# A minibinder against a BON domain-containing protein

The target was a BON domain-containing protein from Caldilineaceae bacterium.

Target sequence: MVRVDQNTTDRIVAWRVRDALAAHPLLGGHMAQITVIASYEGVVLDGWAHDEEVRRLAETLARRAAGARSIQTNLTMRCTRRQTFEHS

Starting binder: SPSVREAAERLVRAVANGEPPGVLEEAHQRAARAALERGKGYLVEAMRHNIKLGEKPENRPVAREIMELIVAMLLKN

Here is the predicted structure of the unmutated complex.
């Protein structure tokens, strides 16, 4: 009997998700840093996003790219103000 | 600002409805002007990218969702 290789499928989906995120103007710059990780439960987004809207944008694009596979988000919100003036 | 909110809402509706290129271009120009006036020029390319995403009908629901996020960024103080 031939079974579908789940690990191979998850890596393909993770690559597709990575490609979709890297292509987006708001996610390819300093507004986020996201690592896409294949796991046995689906795809994990790890890293940070500047604010809630950017985090939700990344999640939305990832869910679209992942199709039926689950997306787990592990994104913290971080300030990027060290690349601008610190507030004081 | 009422005019910034109107521009944002018009852009979202135009994407959601799949309006013709001329309507989308006008909506984009108005929202882009608002973004530049608020010091948020980085949103201008994101709005254009998302208009392109929505050109295919199958992407229209996600393009609407993403545009709502983009205009939320535009409307934040």
């Amino acid at each position: 009997m031939v079974r579908v290789d789940q690990n191979t499928t998850d890596r393909i989906v993770a690559w597709r998700v990575r490609d979709a995120l890297a292509a987006h103007p708001l996610l390819g710059g300093h507004m986020a840093q996201i690592t896409v990780i294949a796991s046995y439960e689906g795809v994990v987004l790890d890293g940070w996003a500047h604010d809630e809207e950017v985090r939700r944008l990344a999640e939305t694009l990832a869910r679209r790219a992942a199709g039926a596979r689950s997306i787990q988000t592990n994104l913290t919100m971080r300030c990027t103000r060290r690349q601008t003036f610190e507030h004081s | 600002s009422p005019s910034v909110r109107e521009a944002a809402e018009r852009l979202v509706r135009a994407v959601a409805n799949g309006e013709p290129p001329g309507v989308l271009e006008e909506a984009h120009q108005r929202a882009a002007r608002a973004a530049l006036e608020r010091g948020k020029g980085y949103l201008v390319e994101a709005m254009r990218h998302n208009i392109k995403l929505g050109e295919k009908p199958e992407n229209r629901p996600v393009a609407r969702e993403i545009m709502e996020l983009i205009v939320a960024m535009l409307l934040k103080n």

Every structure and every effect on binding described here was predicted by computation, and none was measured.

## Near target Leu26 and Glu53

The first candidate, p.Ile70Met, changed a residue in binder helix 4 that only grazed target Leu26. The calculation showed no real preference, so the starting design remained the incumbent. Methionine brushed target His24 as well, probably too lightly to matter.

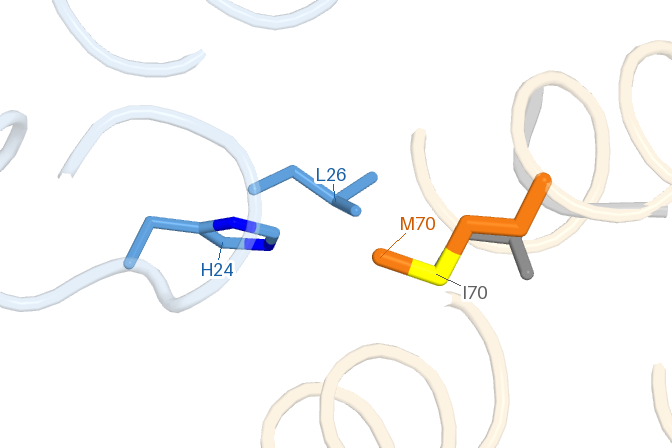
The p.Ile70Met substitution by target His24 and Leu26, with the old side chain gray, the new one orange and target residues blue. Only one of the repeated predictions is pictured each time, with dashes for its possible hydrogen bonds; the description keeps to bonds found in a majority of the models.

In p.Ala72Val, the replaced alanine had barely reached target Glu53. The modelled interface was about as good as before, and the alanine stayed. Valine did rest against Glu53, but a nonpolar group likely gains little beside a charged side chain.

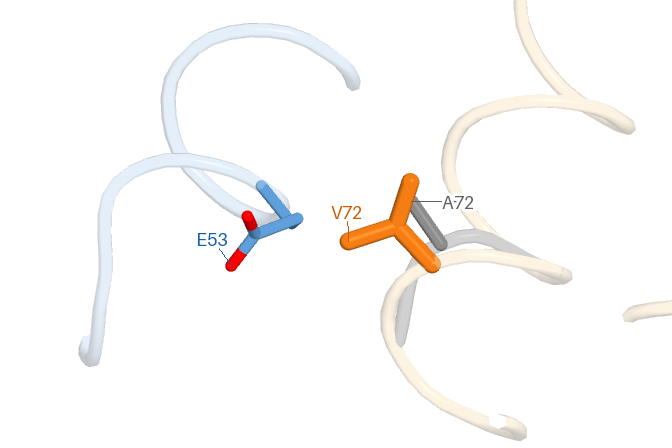
The p.Ala72Val substitution beside target Glu53.

Next came p.Leu43Arg, in helix 3, where the leucine lay against target Leu26. The calculation strongly disfavored it. No reliable binding arrangement emerged, suggesting that this hydrophobic contact could not accommodate a long, charged side chain.

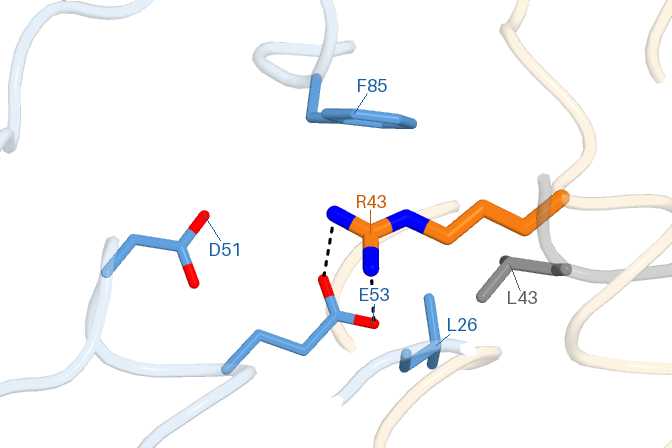
The p.Leu43Arg substitution with target Leu26, Asp51, Glu53 and Phe85.

## Along the target helix

One candidate combined p.Val62Arg, at a valine leaning on target Arg64, with p.Ala72Ile, at the alanine near target Glu53. The modelled interface deteriorated sharply, and the binder could not be placed with confidence. Repulsion between the arginines was a plausible cause, though the bulkier isoleucine may have contributed.

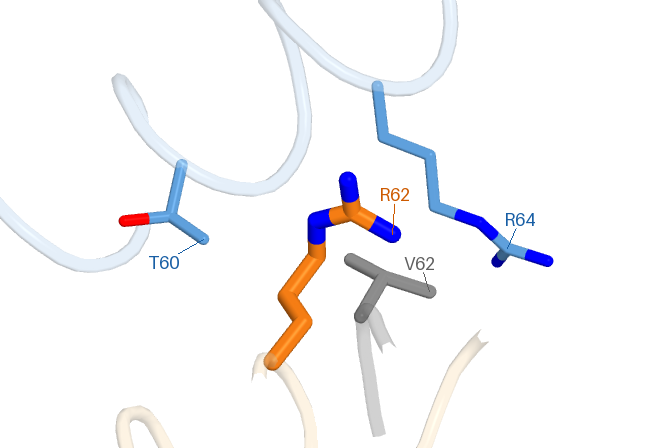
The p.Val62Arg substitution near target Thr60 and Arg64.

Another paired p.Ile66Trp with p.Ile70Phe. Binder Ile66 sat against target Leu57, Thr60 and Leu61, while Ile70 skimmed target Leu26. This pair was heavily disfavored by the calculation. The docking became uncertain, perhaps because the aromatic rings needed more room than the surface offered.

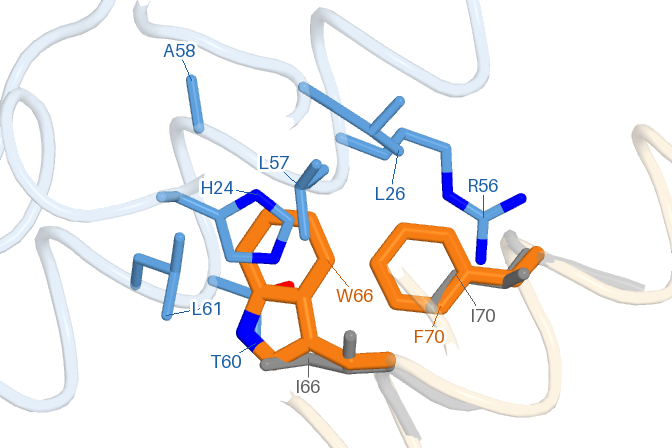
The p.Ile66Trp and p.Ile70Phe substitutions, overlaid on the earlier pose, with target His24, Leu26, Leu57, Thr60 and Leu61.

The substitution p.Leu69Trp replaced a leucine resting on target Arg56 and Leu57. A large deterioration of the modelled interface followed, with no dependable pose. Tryptophan is hydrophobic too, so its size and rigid shape were the likelier problem.

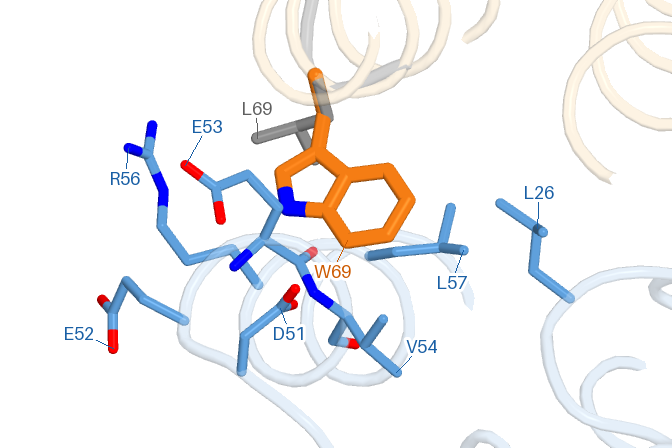
The p.Leu69Trp substitution, overlaid on the earlier pose, with target Glu53, Arg56 and Leu57.

Then p.His49Leu, at a histidine touching target His24 and Pro25, came with p.Ile66Ser, at the isoleucine on target Leu57, Thr60 and Leu61. The calculation disfavored them by a wide margin and found no convincing complex. Small, polar serine would leave the target leucines poorly covered, but losing the histidine ring could also have mattered.

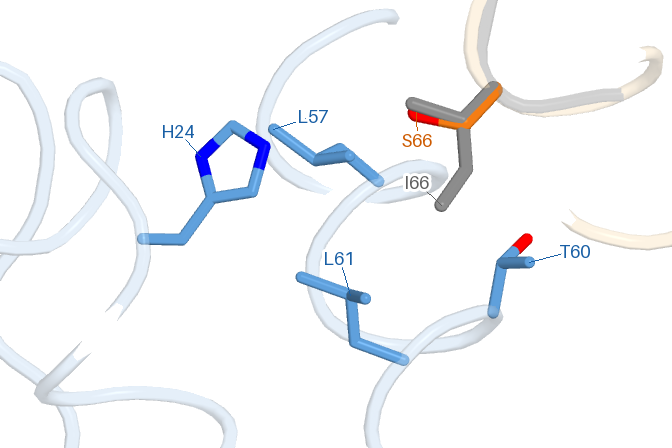
The p.Ile66Ser substitution, overlaid on the earlier pose, with target His24, Leu57, Thr60 and Leu61.

The following candidate joined p.Glu65Lys, at a glutamate hydrogen-bonded to target Thr60, with p.Ile66Asp on the same leucine patch. The modelled interface deteriorated severely, leaving the binder's position unresolved. Burying a carboxylate among leucines is costly, and lysine may have broken the hydrogen bond. The starting design was still the incumbent.

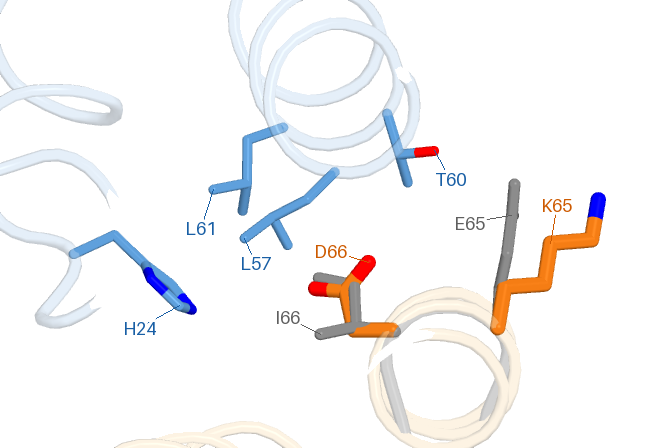
The p.Glu65Lys and p.Ile66Asp substitutions, overlaid on the earlier pose, with target His24, Leu57, Thr60 and Leu61.

## Beside target Pro25 and Arg64

Two helix 3 substitutions came together: p.Glu45Asp, where glutamate lay on target Pro25, and p.Leu53Ile, where leucine grazed target Arg64. The calculation disfavored the pair, and it was dropped. Aspartate still met Pro25, isoleucine brushed target Leu61 and Arg64, and binder His49 reached target Ala23. These contacts did not explain the decline, although both new residues generally suit helices less well.

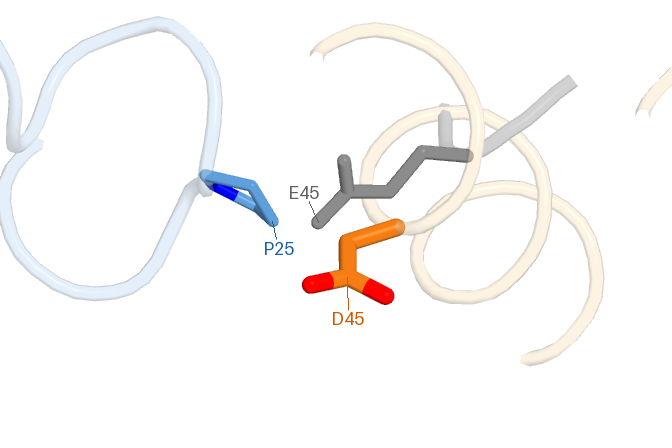
The p.Glu45Asp substitution against target Pro25.

In helix 4, p.Asn59Asp altered an asparagine that hydrogen-bonded to target Arg64. The modelled interface improved, and this candidate became the incumbent. Aspartate lay against Arg64 and formed a salt bridge with it. Adding a complementary charge with almost no change in shape probably explained the gain, which came even though binder Met73 lost contact with target Val54.

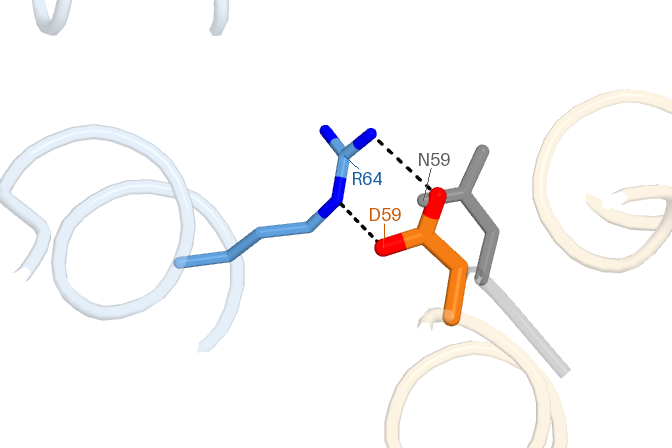
The p.Asn59Asp substitution facing target Arg64.

## The target's leucine surface

With Asp59 in place, p.Tyr42Arg changed a tyrosine on target Leu26, and p.Leu69Gln a leucine now touching target Glu53, Arg56 and Leu57. The combination was strongly disfavored by the calculation. No trustworthy pose remained. Each substitution put a more polar group against a target leucine, so either could have been responsible.

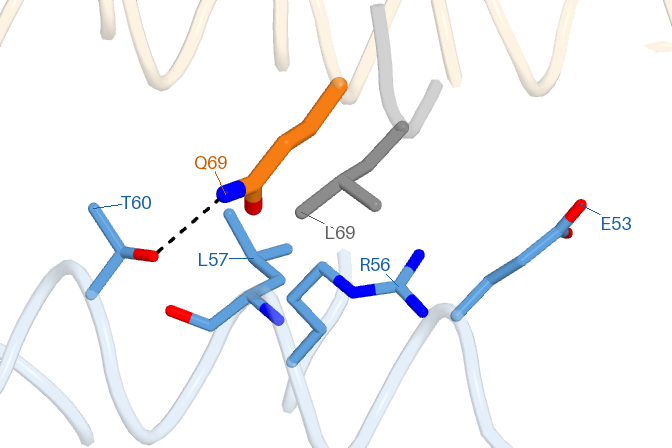
The p.Leu69Gln substitution with target Glu53, Arg56, Leu57 and Thr60.

The single substitution p.Ala46Glu replaced a helix 3 alanine nestled against target Leu26. The modelled interface deteriorated drastically, and the binder had no well-defined placement. A close approach through a methyl group presumably left neither room nor solvation for glutamate.

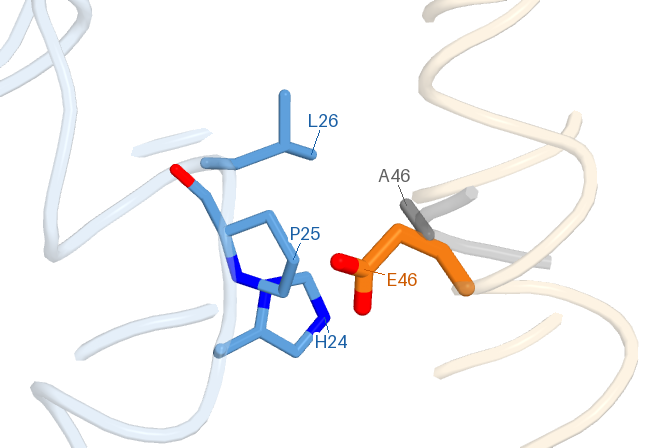
The p.Ala46Glu substitution by target His24, Pro25 and Leu26.

With p.Ile66Leu, the isoleucine on target Leu57, Thr60 and Leu61 gave way to its isomer. The calculation was essentially indifferent, and the incumbent stood. Leucine kept the same partners, so matching size and hydrophobicity apparently sufficed. Elsewhere, binder Asn50 gained a hydrogen bond to target His24, while binder Leu53 lost a contact it now had with target Arg64.

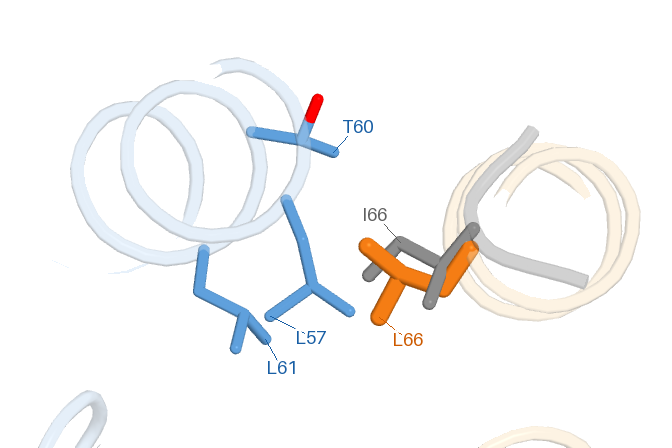
The p.Ile66Leu substitution against target Leu57, Thr60 and Leu61.

A further candidate carried p.Leu43Gln, at the contact with target Leu26, and p.Ile66Val, on target Leu57, Thr60 and Leu61. It was greatly disfavored by the calculation. Glutamine made no consistent target contact, and the shorter valine kept the leucines but lost Thr60. Both losses may have counted, and the first agreed with the earlier result for arginine at binder position 43.

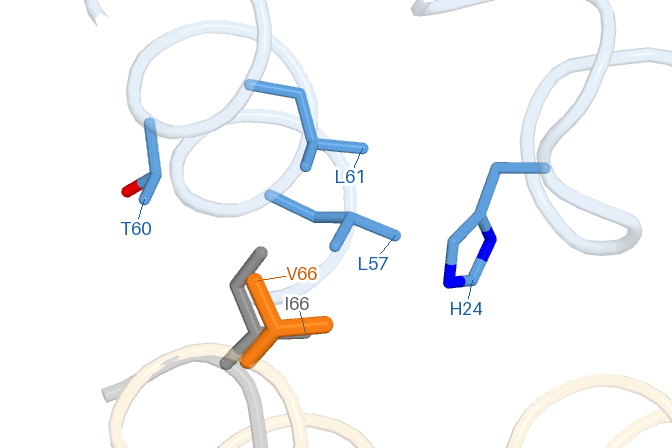
The p.Ile66Val substitution with target His24, Leu57, Thr60 and Leu61.

## Target Arg64 and the His24 loop

The substitution p.Asp59Gln, at the salt bridge to target Arg64, was accompanied by p.Asn77Asp, at the binder's C-terminal residue, which grazed target Arg81. The modelled interface deteriorated markedly. Glutamine still touched Arg64 but offered a hydrogen bond in place of the salt bridge, and Asp77 only skimmed target His87. Losing the charge pair likely hurt, though the terminal change and several shifted contacts elsewhere prevented a clean attribution.

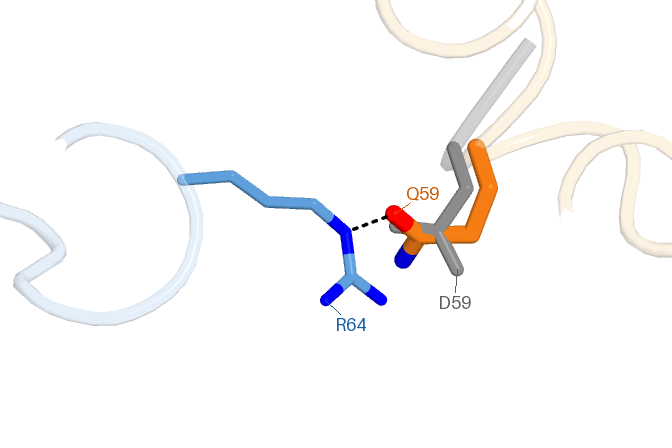
The p.Asp59Gln substitution facing target Arg64.

Again on the Asp59 incumbent, p.His49Tyr replaced the histidine on target His24 and Pro25, while p.Ile70Thr replaced an isoleucine in slight contact with target Leu26 and Leu57. The calculation favored this candidate, making it the new incumbent. Tyrosine covered target Ala23 as well as His24 and Pro25, and threonine kept the same glancing contacts. Binder Asn50 hydrogen-bonded to target His24, and binder Met73 regained target Val54. The larger ring plausibly fitted the loop better, but neither substitution was tested alone.

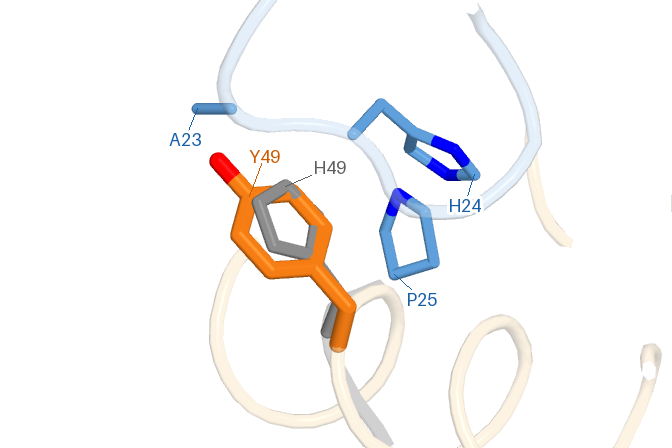
The p.His49Tyr substitution against target Ala23, His24 and Pro25.

## What the target wants

The best design carried p.His49Tyr, p.Asn59Asp and p.Ile70Thr. The calculation favored it strongly over the start and modelled its interface with confidence.

Final binder: SPSVREAAERLVRAVANGEPPGVLEEAHQRAARAALERGKGYLVEAMRYNIKLGEKPEDRPVAREIMELTVAMLLKN

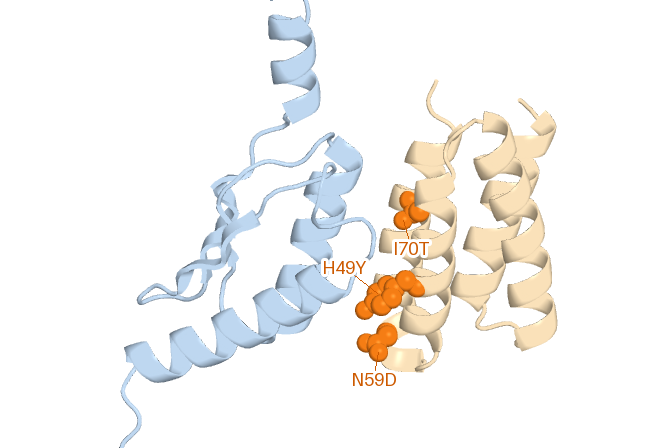
The final complex, with the target pale blue, the binder pale orange and side chains that differ from the start as orange spheres.

The predictions favored a closely fitted hydrophobic center. Binder Tyr42, Leu43, Ala46 and Met73 surrounded target Leu26, with leucine preferred at 43 and a small, uncharged residue at 46. On the target helix, they favored isoleucine or leucine at binder position 66 and leucine at 69. Binder positions 70 and 72 were more peripheral and tolerated modest changes.

At the rim, the predictions favored aspartate at binder position 59, opposite target Arg64, and tyrosine at 49, at least alongside Thr70. The best model also retained binder Val62 on target Arg64, hydrogen bonds from binder Asn50 and Glu65 to target His24 and Thr60 respectively, and salt bridges from binder Lys76 to target Asp51 and Glu53.

The calculations argued against charged or strongly polar groups at the central leucine contacts, tryptophan at binder positions 66 or 69, and positive charge facing target Arg64, although several of these warnings rested on paired substitutions.